The target was a putative TonB-dependent receptor from Klebsiella.

Target sequence: MGRLDTNRIIDAISGMGGVRGDFNTGAISHKVNLGYAAQVHTDATAWRMSARNPTTNIYDNHDVAMPDNAYFGGNYHDPLVTSRSRTQGWLLSDTLGFFNDKVLFTAAARHQKVVVRNYSNATGLEDTSSRYTQSRWMPTFGLVYKPWEQLSLYANHTEALQPGSVAPTTAANAGQSTGIAHSKQDEVGVKIDYGTIGGSLALFEIKKPNAISDTAGNYGLDGEQRNRGRRDERLWRADAGTAS

Starting binder sequence: MEIYRQAIIYFQLTPDIELLGKLMRLRNKALIADDDDEEELEQEFQELQQEFQEEYGQFFFIIF

This is the structural model for those sequences.
Amino acid sequence: MGRLDTNRIIDAISGMGGVRGDFNTGAISHKVNLGYAAQVHTDATAWRMSARNPTTNIYDNHDVAMPDNAYFGGNYHDPLVTSRSRTQGWLLSDTLGFFNDKVLFTAAARHQKVVVRNYSNATGLEDTSSRYTQSRWMPTFGLVYKPWEQLSLYANHTEALQPGSVAPTTAANAGQSTGIAHSKQDEVGVKIDYGTIGGSLALFEIKKPNAISDTAGNYGLDGEQRNRGRRDERLWRADAGTAS
Amino acid sequence: MEIYRQAIIYFQLTPDIELLGKLMRLRNKALIADDDDEEELEQEFQELQQEFQEEYGQFFFIIF
């Protein structure tokens, strides 16, 4: 493989707003959030690559000339926009507190819409066959349990809808967004705090579509492949001294 | 808790599952935190806020 040079410019802007409320229904506390957010990303990518130099070409596949840069994706010094994505969504959530907030339960719904557009890095014109649009309702759940002051347990589930990865400069579709990914996360955790000794541990798993290159060199999402779950452990240790 | 309310706002904004998961973890920590945890939570929140800004740019938000 020859030398690959890339130039990539990414711009992003976002906005958000919401209404929050707190109230009780009897002994149950409620914290409610209703919100809206939108984000726009643009990606401008260009690349250039040297031709392979066949120092011994006896297989009848001989190149006549070997210039330093033989392959181009757009104007390397002034890249055109190659992908643009818009993500917008609504959120409605309620966190219910029971038993003077010893148990907190969160139920939320998100409606998210993602629009992805891809453009030629040569002409700047949109490739309408690579336009992706998806809307989805997605749940979020959370539970916190504090059986006593020194012990807290939690679990949660959430989902997101996002533009797929932008193809790397080594791919045939460099600079183009690869569709729309629906991803999920589950987490459980524990916190202990006994003054001089404490810590926490969380385990989580993220499921998201895999991004791979196919045999033609196109980088894309395979909706049936799943990213391997990741397990990260986070452990805090309190100082050996006194904690209040 | 101020950190808890800010985490909920970022929870509304992000489509990125990995950042959303970090925000959910921070939210849970804030729900169970005491006063001794405040400095650490604030630092973690600032790191997540910076991560969000690097990916999604400048925020504009309106709260009622």

All structures and outcomes came from prediction, and nothing was measured in the laboratory.

## Variant 1

The starting minibinder, the initial reference, received D16→E/R25→K/F59→Y. D16 had grazed target Q162, R25 had formed a salt bridge with target E187, and F59 had rested against target M16. The predicted effect was neutral, and the reference was kept. In a shifted pose, K25 paired with target E233 and Y59 lay against target S14, so new contacts may have offset those lost.

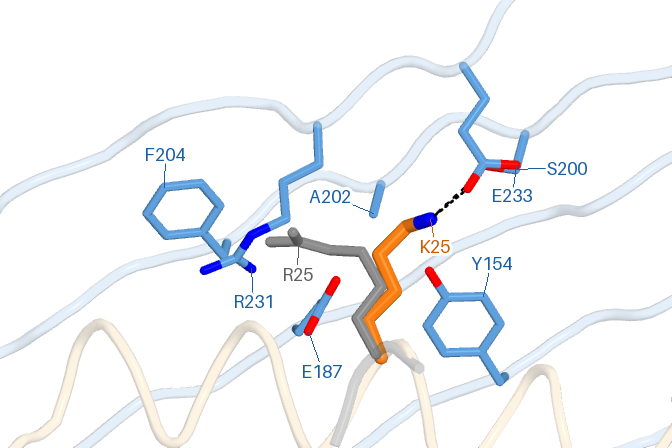
R25→K near target E187, R231 and E233, with the old side chain in gray, the new in orange and target residues in blue. The close-ups each come from a single predicted structure, whose polar contacts are dashed; a bond that most other predictions lack is treated as absent in the text.

## Variant 2

In D36→Y/Y56→Q/F64→H, only the aromatic residues had held steady contacts, Y56 with target Q39 and H41, and F64 with target G18 and V19. The calculation showed no preference, leaving the reference unchanged. Q56 hydrogen-bonded to target S14, while H64 lost V19 but kept the backbone bond to G18. Such strand pairing needs no particular side chain, which may explain the tolerance.

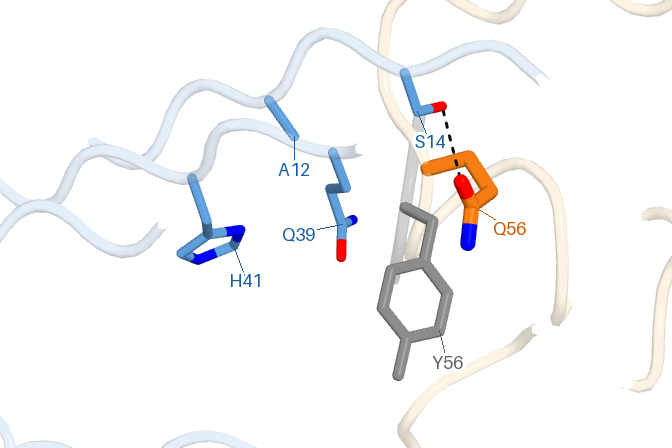
Y56→Q beside target S14, Q39 and H41.

## Variant 3

Q12→F/I32→V/Q58→F replaced residues that had touched target L91 (Q12), K146, S152 and K191 (I32), and S14 (Q58). This variant was favored by the calculation and became the reference. F58 kept the strand pairing with S14 and added contact with target I13, F12 made a backbone hydrogen bond to target R110, and V32 retained only K146. Covering nonpolar I13 with a ring plausibly helped, although no substitution was tested alone.

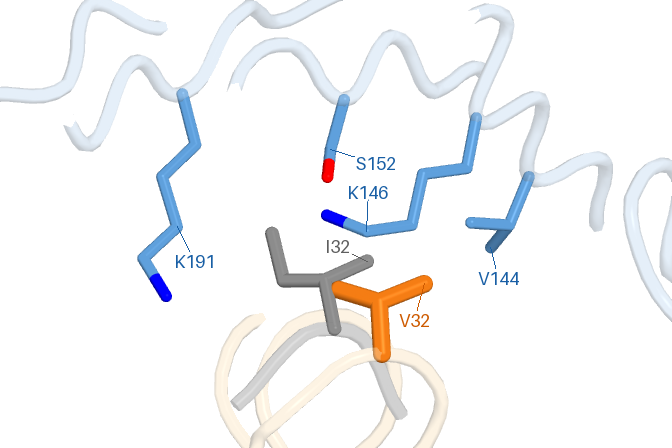
I32→V with target V144, K146, S152 and K191.

## Variant 4

Next came L31→I/E39→K/F61→Y. L31 had leaned on target L104 and F61 on target M16, whereas E39 had no stable partner. The predicted effect was negative, and the variant was dropped. The pose moved, I31 left L104, and Y61 lay against target Q185, E187, F204 and I206. These contacts apparently did not replace the earlier nonpolar pairings.

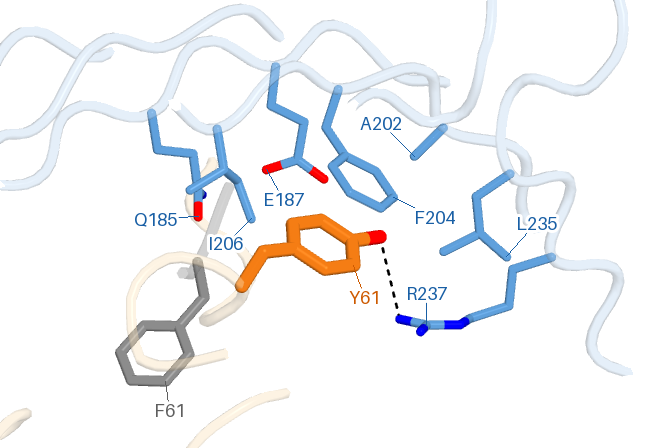
F61→Y near target Q185, E187, F204 and I206, with the old binder overlaid on the new pose.

## Variant 5

Before I9→Y/D16→H/L20→Y, I9 had contacted target N33, D16 had brushed target A160 and Q162, and L20 had sat against target T158. The calculation strongly disfavored the combination, which was discarded. Y9 found no lasting partner, and binder K29 lost its salt bridge to target E233. Y20 reached target R110, T158 and E159 and hydrogen-bonded to T140, yet its bulk may have kept the second helix from settling.

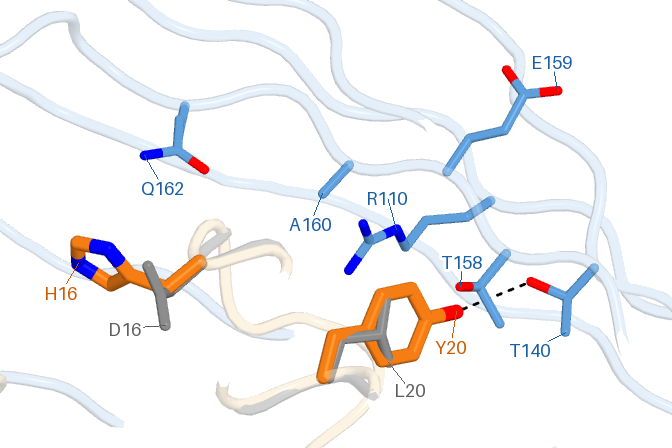
L20→Y and D16→H among target R110, T140, T158, E159 and Q162.

## Variant 6

The substitutions I17→L/F52→L/F59→R involved both the helices and the strand. I17 had nestled among target E159, A160, S183, K184, Q185 and I206, while F52 had touched target M16 and F59 target S14. The predicted effect was strongly negative, so the reference stood. No reliable placement of the binder emerged, and new contacts could not be read. Reshaping the closely surrounded I17 or removing the aromatic rings could each have been responsible.

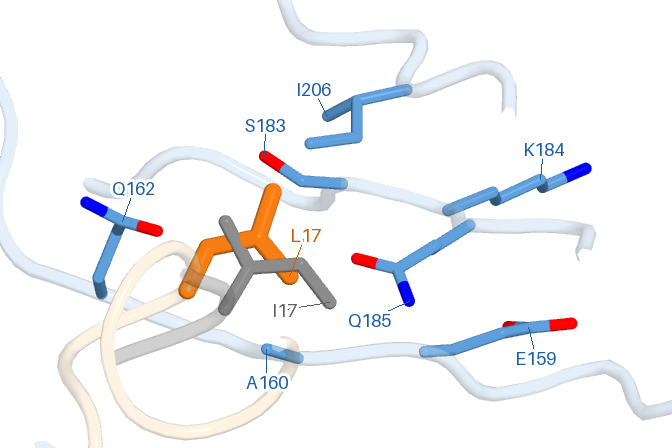
I17→L with target E159, A160, Q162, S183, K184, Q185 and I206.

## Variant 7

F12→I/L20→V/E55→F altered a residue whose backbone bonded to target R110, another lying against target T158, and a third at the fringe of target A12 and H41. The variant was neither favored nor disfavored and was not retained. I12 kept the backbone bond and touched target L91 and T140, V20 still met T158, and F55 remained peripheral. Smaller nonpolar residues thus seemed adequate at positions 12 and 20.

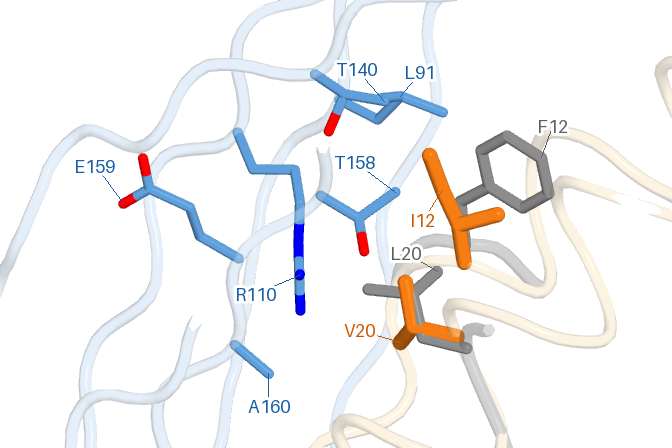
F12→I and L20→V near target L91, R110, T140 and T158.

## Variant 8

Y10→E/V32→L/F64→L was tried next. Y10 had covered target G18, N33 and G35, hydrogen-bonding to N33 and the V19 backbone. V32 had touched target K146, and F64 had paired with target G18 and R20. Disfavored by the calculation, the variant was set aside. E10 only skimmed N33 and L91 of the target, and L64 lost the R20 bond, although L32 added target V144 and S152. Removing the tyrosine's ring and hydrogen bonds was a likely cost.

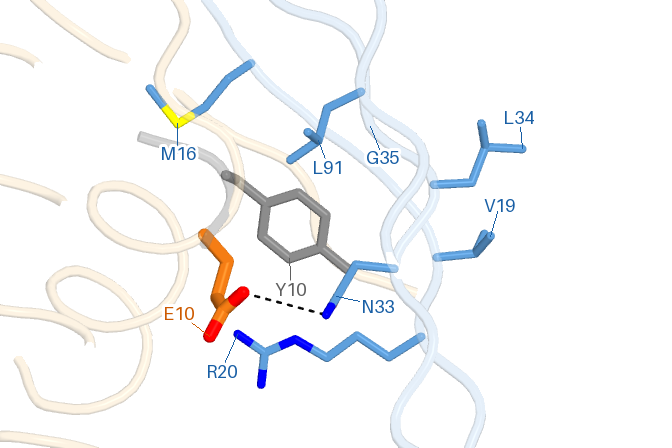
Y10→E with target V19, N33, G35 and L91.

## Variant 9

The single substitution D37→E lengthened a side chain that had formed a salt bridge with target K191, close to the like-charged D193. Its predicted effect was negative, and aspartate was kept. The binder adopted a different pose, in which E37 had no consistent partner. Since the charge was unchanged, geometry probably mattered in this reference, but the contacts did not explain so broad a rearrangement.

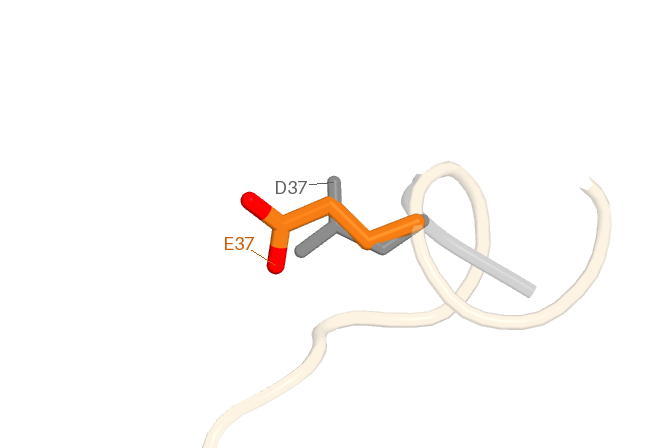
D37→E with the old binder overlaid on the new pose and no target residue near enough to draw.

## Variant 10

In L31→I/E40→Y/F60→Y, L31 had rested on target L104, E40 had barely reached target L235, and F60 had paired with the backbone of target M16. The calculation disfavored this set, and it was not carried forward. Yet I31 touched both L104 and target V144, and Y60 added a backbone bond to target S14. The contacts gave no clear explanation, although L31→I, which brings branching closer to the helix backbone, had also appeared in variant 4.

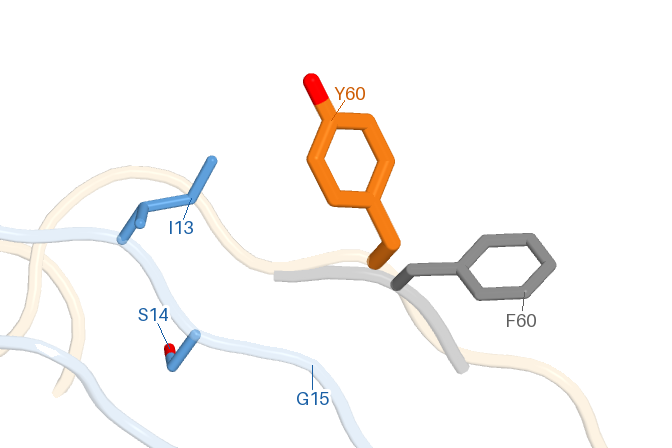
F60→Y alongside target I13, S14 and G15.

## Variant 11

Y10→E/L13→F/E39→W again removed the tyrosine that bonded to target V19 and N33. L13 had lain against target Y36, A37, G89, W90 and L91, and E39 had made no steady contact. The predicted effect was negative, leaving the reference in place. F13 kept the leucine's neighbors and added target R110, W39 stayed unengaged, and E10 only grazed N33. Together with variant 8, this implicated the glutamate at position 10 without isolating it.

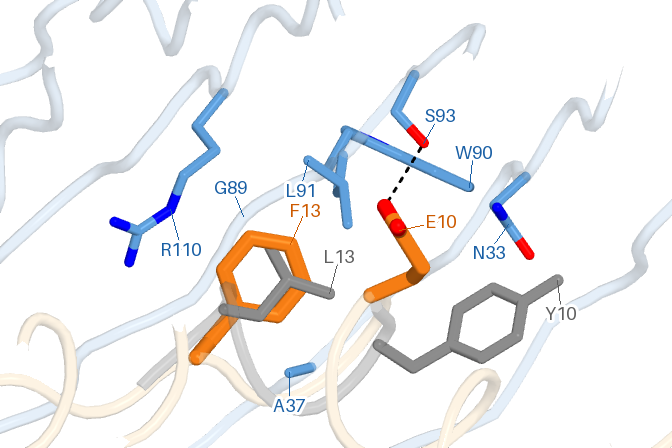
L13→F and Y10→E near target N33, A37, W90, L91 and R110.

## Variant 12

L20→Q exchanged the leucine against target T158 for a polar residue of similar size. The predicted effect was positive, and this variant became the reference. Q20 hydrogen-bonded to T158, and binder F11 gained contact with target T140 and T158, although binder T14 and Y56 lost backbone bonds to the target. The amide probably suited the threonine hydroxyl better than leucine or valine could, without the bulk of tyrosine.

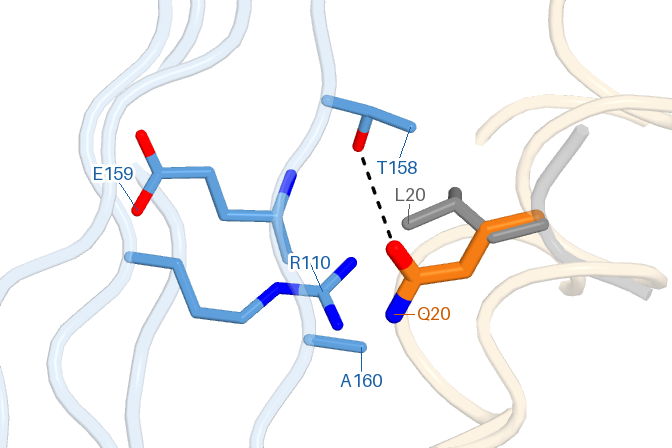
L20→Q beside target R110, T158, E159 and A160.

## Variant 13

R25→M removed a charge that had paired with target E187 but also sat near the positive target R231. The calculation was indifferent, and arginine remained. M25 lay against target Y154 and E187. Losing the salt bridge may have been balanced by relief of repulsion and by new contact with the aromatic ring.

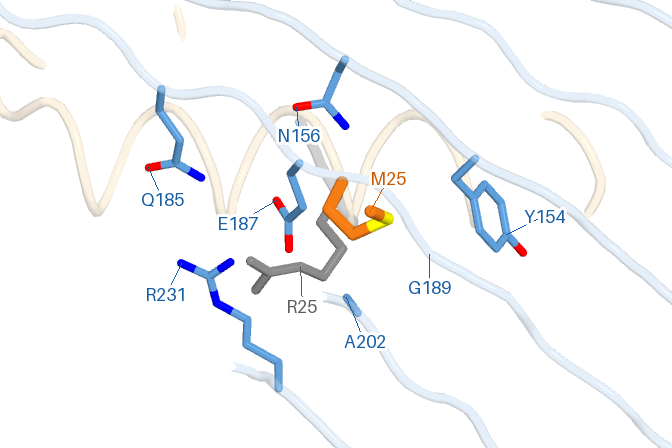
R25→M with target Y154, E187 and R231.

## Variant 14

L13→A/M24→F/R27→Y was then applied. In this reference, L13 had touched target G15 and M16, M24 had covered target T106, T140 and N156, and R27 had hydrogen-bonded to target T95 and T106. The calculation favored the variant, making it the new reference. F24 extended its coverage to target F141 and G142, Y27 kept the T95 bond, and the A13 backbone bonded to target Q39. Binder D16 also gained a hydrogen bond to target Q162. Glycine leaves room for a flat ring, so F24 may have fitted better, but the gain belonged to the substitutions jointly.

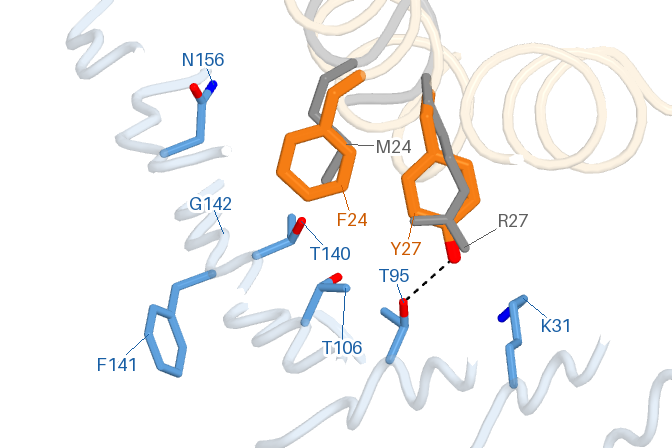
M24→F and R27→Y over target T95, T106, T140, F141, G142 and N156.

## Variant 15

Before D34→R/D37→E/F61→P, D34 had faced the acidic target residues E149 and D193, D37 had paired with target K191, and F61 had contacted target M16. No appreciable effect was predicted, and the reference was retained. R34 formed a salt bridge with D193, and E37 this time kept K191, but P61 largely lost M16. Better charge matching may have been canceled by a proline poorly suited to the strand.

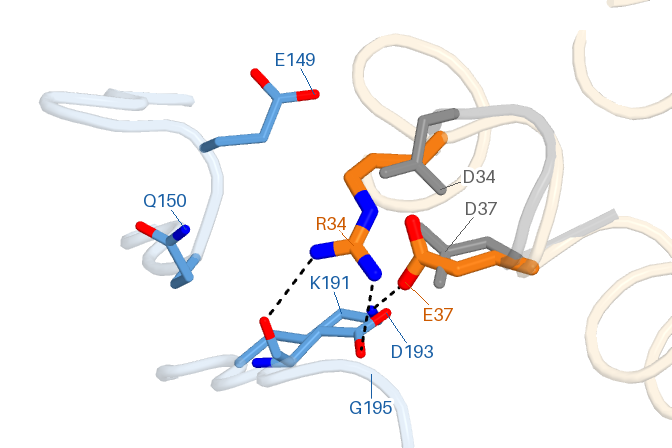
D37→E and D34→R near target E149, K191 and D193.

## Variant 16

N28→L/K29→F/D37→E replaced an asparagine against target V144 and Y154, a lysine just reaching target K191, and the aspartate paired with that same K191. The predicted effect was negligible, so the reference stayed. L28 added target G142, and F29 covered Y154 and K191, while E37 lost the salt bridge and remained near target D193. Added nonpolar contact may simply have compensated for poorer electrostatics.

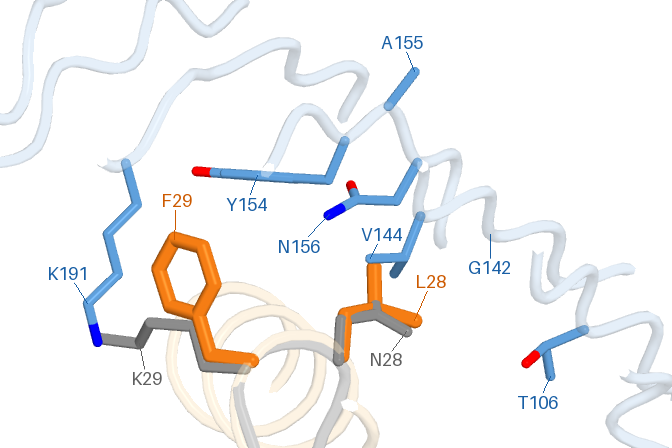
N28→L and K29→F with target G142, V144, Y154 and K191.

## The final design

The best design was variant 14, which carried Q12→F/L13→A/L20→Q/M24→F/R27→Y/I32→V/Q58→F. It was strongly favored over the starting binder, and its interface was predicted with confidence.

Final binder sequence: MEIYRQAIIYFFATPDIELQGKLFRLYNKALVADDDDEEELEQEFQELQQEFQEEYGFFFFIIF

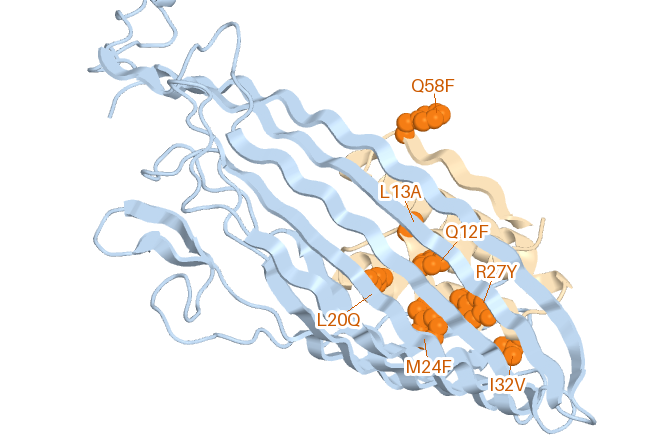
The final complex, with the target in pale blue, the binder in pale orange and side chains that differ from the start as orange spheres.

The predictions favored a binder whose strand, residues 58 to 64, paired with the target backbone at S14, M16, G18 and R20, with aromatic side chains covering target I13 and M16. On the first helix, F11 and F12 lay against target L91 and bonded through their backbones to target R110. Isoleucine seemed acceptable at position 12, and alanine sufficed at 13.

Along the second helix, the preferred design kept isoleucine at 17, between target A160 and I206, and leucine at 31, against target L104. It placed phenylalanine at 24 over target G142 and tyrosine at 27 beside target T95. Glutamine at 20, hydrogen-bonded to target T158, was the only improvement traced to a single substitution. The charge at 25 appeared dispensable, whereas aspartate was the safer partner for target K191 at 37, since glutamate was disfavored alone and tolerated only in later combinations.

The calculations argued against variants carrying glutamate at 10 or isoleucine at 31, and most strongly against the sets containing tyrosine at 20 or leucine at 17 with arginine at 59. Because these substitutions always came with others, each remained a suspect rather than an established cause.